# A nanobody against an unannotated Actinomycetes protein

The binder covers a largely helical surface of the target, where charged and polar side chains surround small hydrophobic patches, along with a nearby strand and loops. The target is an unannotated protein from an Actinomycetes bacterium, possibly just one domain of it.

Target: MTVQFLIRMKVNFPDDLSDGDRLELRQQEAIKASALAKEGVLLRLWRADSNTTTWGIWQADKASTIEEVLVSLPLHRYMNTEIHQLTEHPNDPAEK

Starting nanobody: QVQLVESGGGLVQPGGRLRLSCAASGFTSSGLYVQWYRQSPGTERELVAAIDTDGDGADYGDSVKGRFTISRDNAKTTVYLEMNSLKPEDTATYYCSAIQGRDIYWGRGTQVTVSS

Modelled complex:
């Protein structure tokens, strides 16, 4: 049984991180995200707040799996995350 | 079909300039994360620059910062790498790569040779 999570991510690099280091980390992050999408763990991503924030829909069997995946992200040490486990809402207008 | 086609490589003297192009076609969305890599024989590929074609800003490798500029043509999904103040150590095959969702794509490369 899979559970969906709404996750907000915001990355803040320290001022002393070189442009080259940021480039490498962003590239590694993009590759990891592509792999997670292939695995079905990462379903959707959106940008918000003038592209300073990323929102996503993720899925896994439990919250601890999502926490472990987030720790594995190349940008994790510079990332602030909020994890919201989702359940169905009776007023959801999506088809049933 | 998704395709990336590089062009603009060639032979140039030290201190010269070139502009590389990466033409992207067959992609189903407006946003791409595009990267330029380079590789000399016997070395690992080096990430040179990247740009989000929908988003904000470009990033550069430390060895090219201030000399290279990555940019895009919003109307035609073409990404450019403007290379100035070229040095012999910039000699390499230059590849563009794009990430869209769960897939990563590569071009065939274009040769840049900096020699007197």
């Amino acid at each position: 049984m899979t559970v969906q999570f709404l996750i907000r991510m915001k990355v803040n690099f320290p001022d002393d991180l070189s442009d080259g280091d940021r480039l490498e980390l962003r590239q590694q992050e993009a590759i990891k995200a592509s792999a997670l999408a292939k695995e079905g763990v990462l379903l959707r991503l959106w940008r918000a707040d003038s592209n300073t924030t990323t929102w996503g829909i993720w899925q896994a069997d439990k919250a601890s799996t999502i926490e472990e995946v987030l720790v594995s992200l190349p940008l994790h040490r510079y990332m602030n995350t909020e994890i919201h486990q989702l359940t169905e809402h009776p007023n959801d207008p999506a088809e049933k | 079909q998704v395709q990336l086609v590089e062009s603009g490589g060639g032979l140039v003297q030290p201190g010269g300039r070139l502009r590389l192009s990466c033409a992207a076609s067959g992609f189903t969305s407006s946003g791409l994360y595009v990267q330029w890599y380079r590789q000399s024989p016997g070395t690992e590929r080096e990430l040179v620059a990247a740009i989000d074609t929908d988003g904000d800003g470009a990033d550069y490798g430390d060895s090219v910062k201030g000399r290279f500029t990555i940019s895009r043509d919003n109307a035609k999904t073409t990404v450019y790498l403007e290379m100035n103040s070229l040095k012999p150590e910039d000699t390499a095959t230059y590849y563009c790569s794009a990430i869209q969702g769960r897939d990563i794509y590569w071009g065939r490369g274009t040769q840049v040779t900096v020699s007197s």

All structures here are modelled, and all effects on binding are predicted from them rather than measured. Numbering runs sequentially along each chain, without an antibody scheme. Each round mutates the incumbent, the best binder so far, and is compared with it.

## CDR2 and the central helix contacts

Problem: Does D52→E/G57→I loosen the binder's hold on the target?

Solution: No, the predicted hold becomes much firmer. In CDR2, E52 keeps the aspartate's salt bridge to target R47. Glycine 57 had no steady contact, whereas isoleucine lies against target R47 and N51, plausibly adding buried surface. Binder D103 loses its backbone hydrogen bond to target S34. Both mutations enter the incumbent.

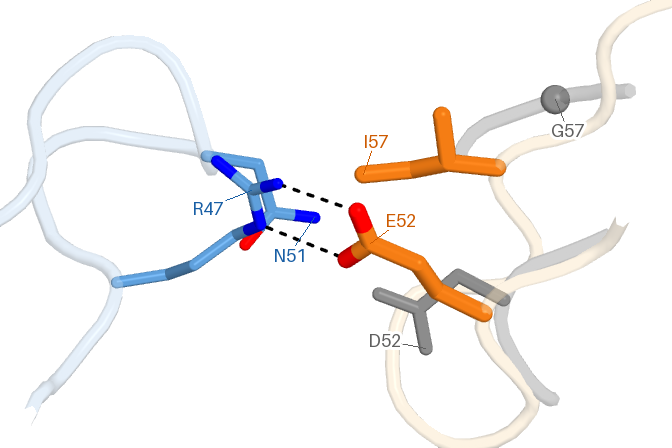
D52→E/G57→I beside target R47 and N51, with old side chains gray, new ones orange and target residues blue. The close-ups each come from a single predicted structure, whose polar contacts are dashed; the text goes by what most predictions agree on, which may be fewer bonds.

Problem: In which direction does Q35→H/I99→S push binding?

Solution: Steeply downward in the prediction, with no reliable pose. Q35 in CDR1 only grazed target Q27, while I99 in CDR3 covered target A30 and I31. Small, polar serine probably suits that hydrophobic patch poorly, though histidine may also contribute.

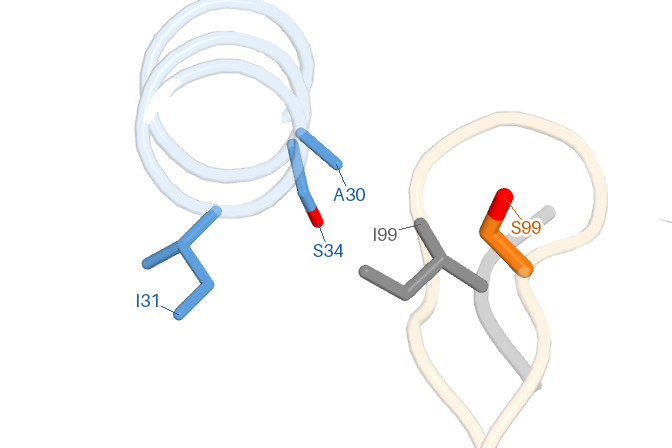
I99→S near target A30, I31 and S34.

Problem: Would Y33→K/I99→V hurt the binder's grip?

Solution: Yes, predicted binding weakens greatly, and the placement is again uncertain. Y33 in CDR1 rested on target Q27 and A30. Lysine trades that ring for a charge, and valine shortens the side chain over target A30 and I31.

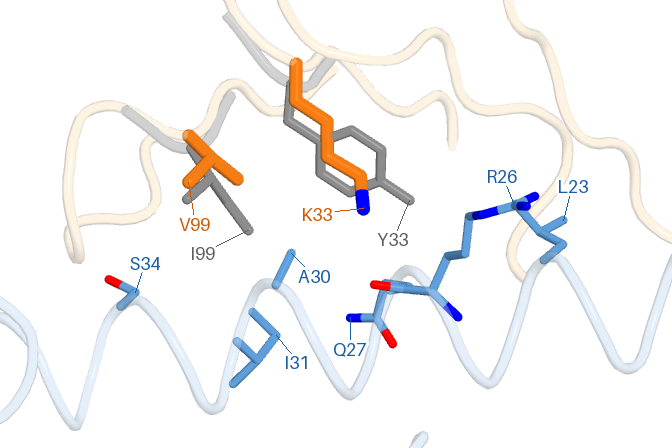
Y33→K/I99→V laid onto the earlier pose, with target R26, Q27, A30 and I31.

Problem: Does G55→S/I57→E reduce the hold?

Solution: No, the predicted hold is about the same. Serine 55, like glycine, only brushes target N51. Residue 57 leaves target R47 and N51 for a salt bridge with R26, perhaps an even exchange, and binder D59 gains contact with target R22. The incumbent stays.

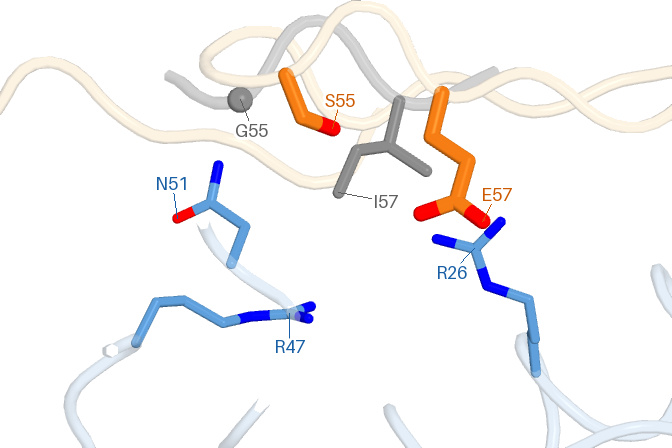
G55→S/I57→E among target R26, R47 and N51.

Problem: Which way does D59→Y/R102→E move binding?

Solution: Far downward, the model predicts. Tyrosine 59 in CDR2 lies along target D19, R22 and L23 but cannot replace aspartate's salt bridge to R26. In CDR3, E102 touches target I31, giving up arginine's contacts with target S34, A37 and K38. The pose shifts, and framework Y37 loses its hydrogen bond to target Q27.

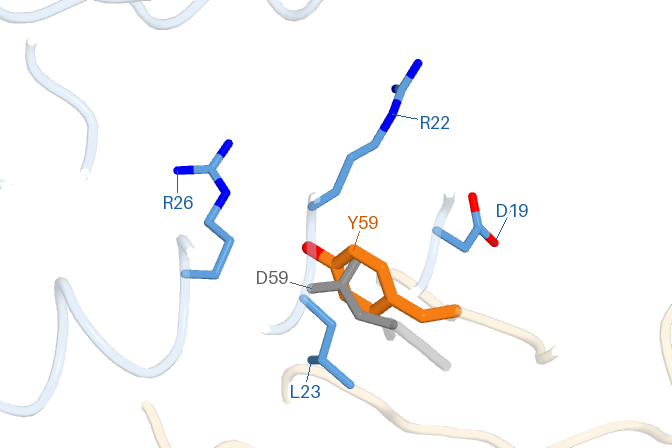
D59→Y with target D19, R22, L23 and R26.

## CDR1 and its neighbouring loops

Problem: Would G31→S/D56→G weaken the grip?

Solution: No, it is predicted to improve it. Neither position, in CDR1 and CDR2 respectively, steadily touches the target before or after. Binder I57 now meets target R26, so loop shape may matter, but the contacts offer no clear explanation. Both mutations are carried forward.

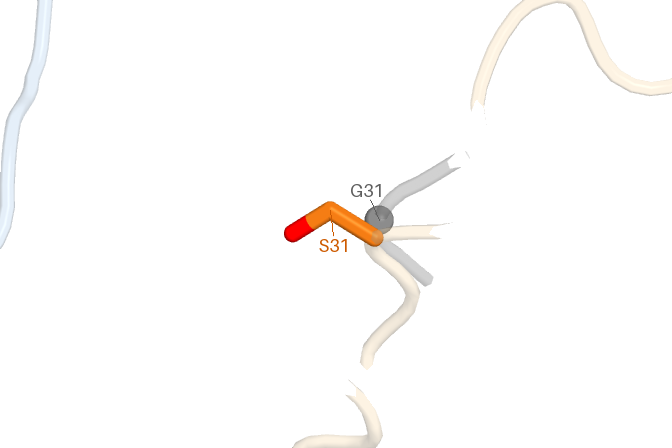
G31→S, with no target residue close enough to draw.

Problem: Does Y33→Q/R102→L lessen the hold?

Solution: Yes, the predicted hold is reduced. Glutamine hydrogen-bonds to target Q27 but loses the ring's packing against Q27 and A30. Leucine 102 keeps arginine's contacts and adds a backbone hydrogen bond to target K38. That makes the missing ring the likelier cause, though neither mutation is tested alone.

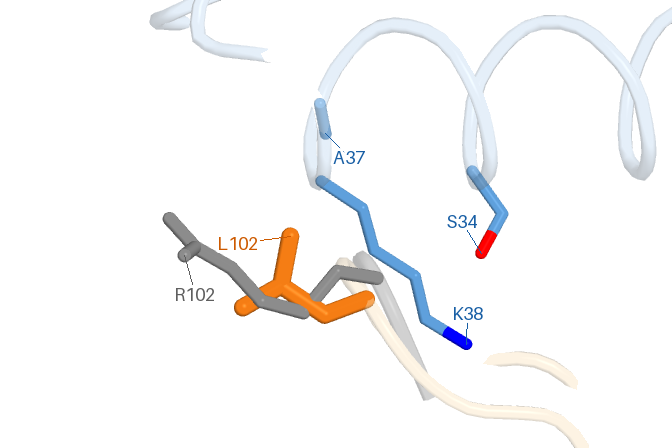
R102→L beside target S34, A37 and K38.

Problem: In which direction does V34→T/E52→V send binding?

Solution: Sharply downward in the model, which finds no convincing pose. Valine 52 cannot form glutamate's salt bridge to target R47. Binder V34 had no steady target contact, but a polar threonine there could unsettle the nanobody's core.

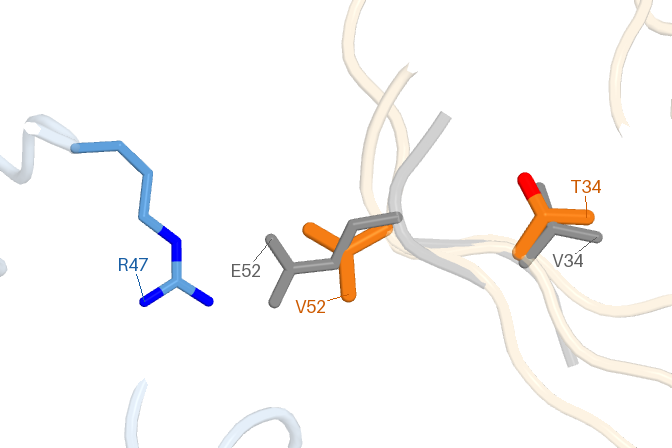
V34→T/E52→V laid onto the earlier pose, with target R47.

Problem: Would Y33→W/I99→V harm the grip?

Solution: Yes, a large loss is predicted. The bulkier tryptophan sits on target L23 and R26 instead of Q27 and A30, and valine hardly reaches A30. Binder E52 gains a salt bridge to target R26, but binder G101 loses its hydrogen bond to target S34. Aromatic character alone does not appear sufficient.

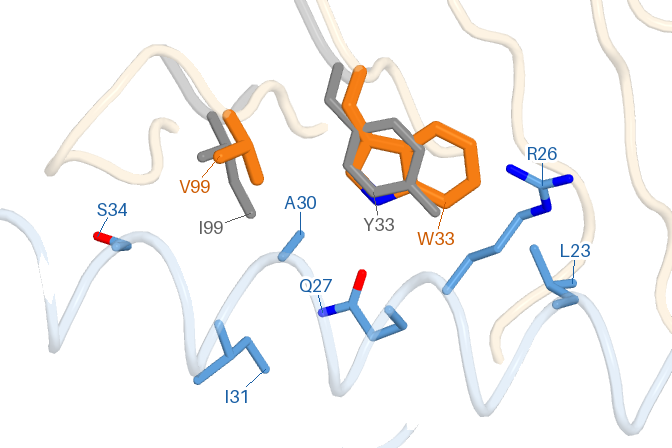
Y33→W/I99→V among target L23, R26, Q27 and A30.

Problem: Does S30→N/G55→S loosen the hold?

Solution: No, the predicted hold becomes firmer. Binder position 30 makes no steady contact either way. Serine 55 now settles against target N51, which glycine only skimmed, and binder I57 regains target R47. CDR2 may fit more snugly, although G55→S brought no gain when paired with I57→E. Both mutations join the incumbent.

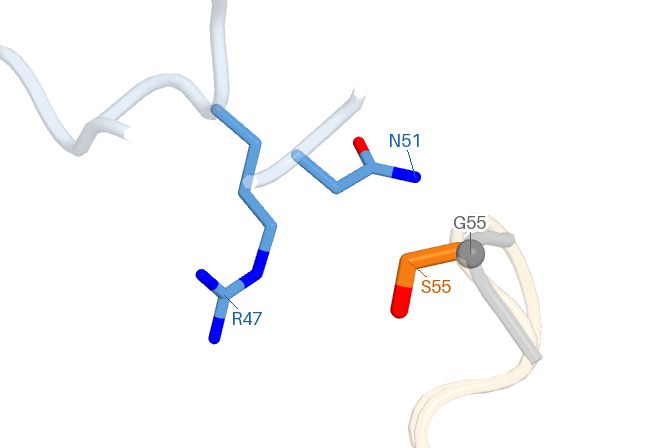
G55→S beside target R47 and N51.

## CDR2 and CDR3 at the flanks

Problem: Where does S55→D/G101→D take binding?

Solution: Far downward, by prediction, with no dependable pose. Serine 55 rested on target N51, and the backbone of G101 in CDR3 hydrogen-bonded to target S34. Aspartates bring charge and bulk to these close approaches, and either could be responsible.

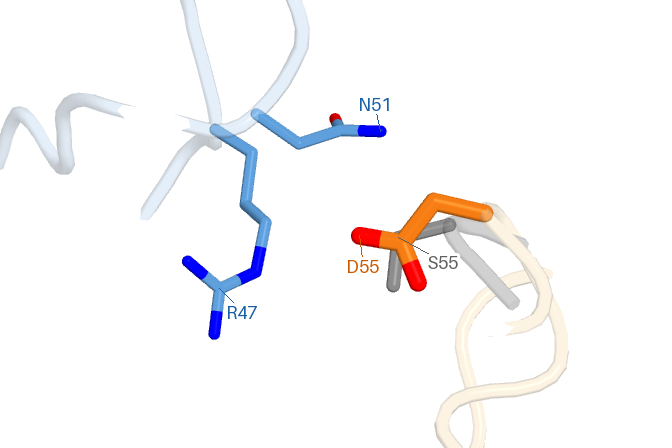
S55→D laid onto the earlier pose, with target R47 and N51.

Problem: Would I99→V/D103→S hurt the grip?

Solution: Yes, it is expected to weaken binding. Valine, one carbon shorter, only skims target A30 and I31, although binder I104 picks up contact with I31. Position 103 grazes target S34 either way, so looser hydrophobic packing at 99 seems the likelier cause.

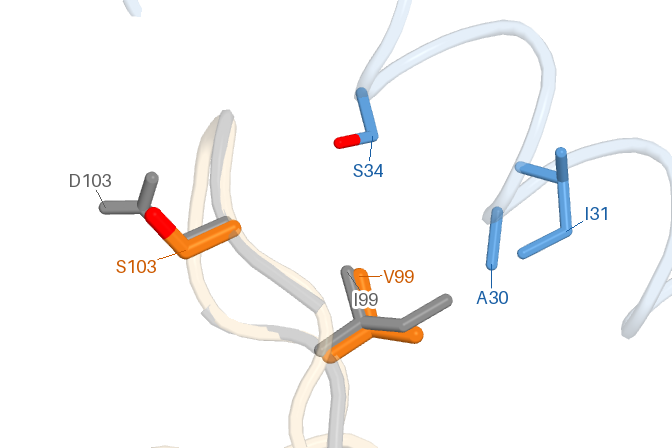
I99→V/D103→S near target A30, I31 and S34.

Problem: Does S55→R/I99→T reduce the hold?

Solution: Yes, the predicted hold is greatly reduced. Arginine keeps serine's contact with target N51 and hydrogen-bonds to its backbone, but brings positive charge near target R26 and R47, probably causing repulsion. Threonine 99 keeps target A30 but loses I31, and binder I57 comes off target R47.

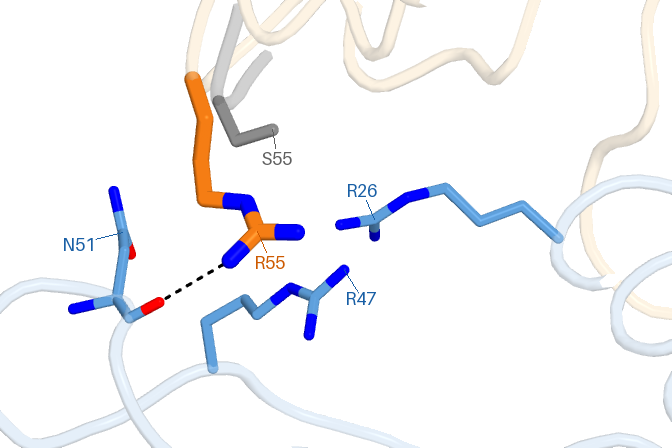
S55→R among target R26, R47 and N51.

Problem: In which direction does D59→E/G101→N push binding?

Solution: Steeply downward, the model says. Glutamate preserves the salt bridge to target R26 and adds contact with R22. Asparagine 101 loses glycine's backbone hydrogen bond to target S34, and binder I99 slips off target I31, suggesting that the trouble lies in CDR3.

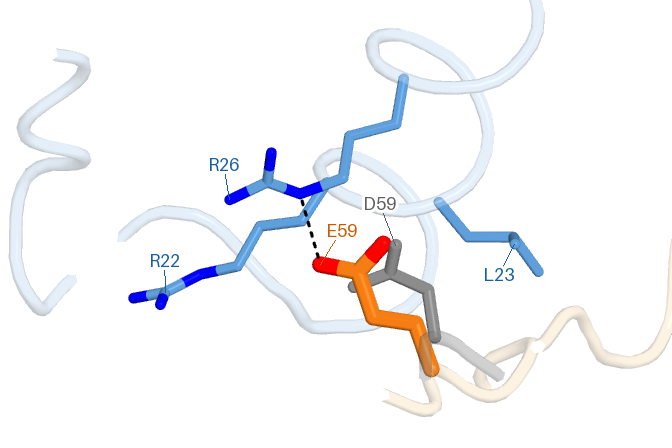
D59→E with target R22, L23 and R26.

Problem: Would G101→Q/D103→G cost the binder grip?

Solution: Yes, predicted binding weakens. Glutamine keeps the backbone hydrogen bond to target S34, and position 103 still just brushes it. Binder R102, however, trades its hydrogen bond to target S34 for one to the backbone of target A37. Moving the glycine may reshape the loop.

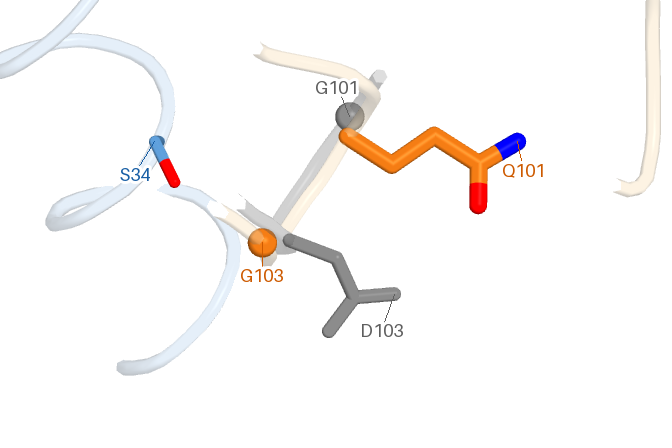
G101→Q/D103→G beside target S34.

Problem: Does T28→S/I57→E slacken the hold?

Solution: Yes, the predicted hold drops. Position 28 in CDR1 has no steady contact either way. Glutamate 57 leaves target R47 for salt bridges with R22 and R26, while binder S55 loses target N51. As in its earlier round, its charge pairing seems to offer no net advantage over isoleucine's packing.

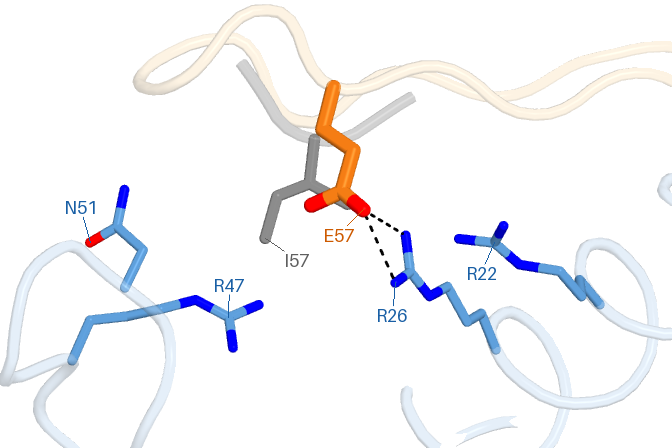
I57→E among target R22, R26, R47 and N51.

Problem: Which way does D59→A/G101→Y shift binding?

Solution: Far downward, in the prediction. Alanine still touches target L23 but forfeits the salt bridge to R26, and tyrosine 101 loses the backbone hydrogen bond to target S34. Binder S55 and I57 also leave target N51 and R47. New hydrogen bonds from binder Y33 and Q35 to target Q27 apparently do not compensate.

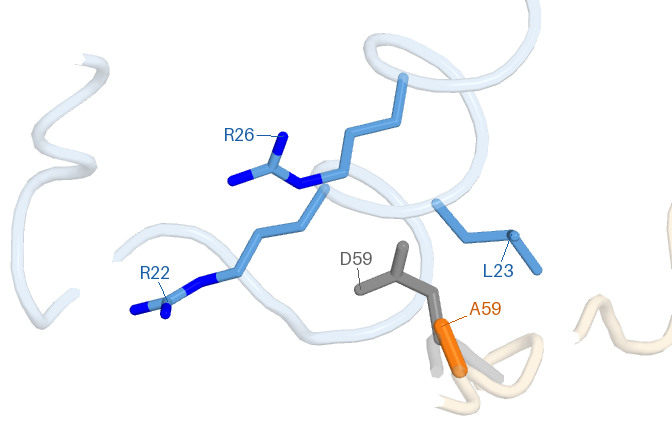
D59→A with target R22, L23 and R26.

## The whole interface

The best design carries S30→N/G31→S/D52→E/G55→S/D56→G/G57→I. It has a confidently modelled interface and is predicted to bind far better than the start.

Final nanobody: QVQLVESGGGLVQPGGRLRLSCAASGFTSNSLYVQWYRQSPGTERELVAAIETDSGIADYGDSVKGRFTISRDNAKTTVYLEMNSLKPEDTATYYCSAIQGRDIYWGRGTQVTVSS

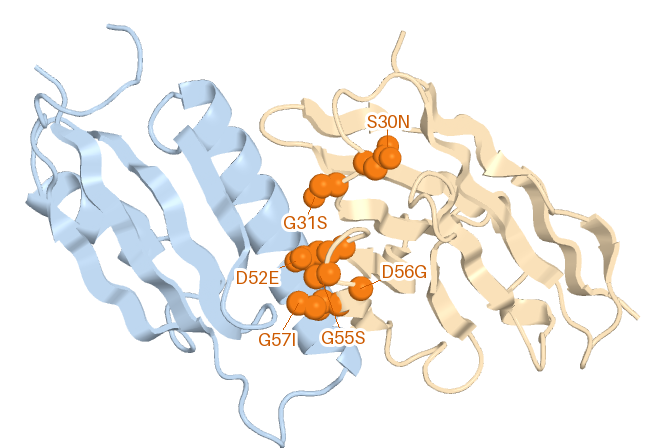
The final complex, with the target pale blue, the binder pale orange and side chains that differ from the start as orange spheres.

Mutations came in pairs, so preferences at single positions are inferences. The predictions favor acidic side chains at binder 52 and 59, facing target R47 and R26, with isoleucine at 57 against R47 and a small serine at 55 against N51. Along the helix, they favor tyrosine at 33 over target Q27 and A30, isoleucine at 99 over target A30 and I31, and glycine at 101, whose backbone meets target S34. Binder R102 covers target A37 and K38.

The framework contributes too, though it is never varied. Binder Y37 hydrogen-bonds to target Q27, binder L47 covers target L23, E24 and Q27, binder D62 hydrogen-bonds to target S18 and G20, and binder K65 pairs with target D19.

The predictions argue against shrinking binder 99, replacing the tyrosine at 33, adding a side chain at 101, removing the acids at 52 or 59, or placing positive charge near the target's arginines.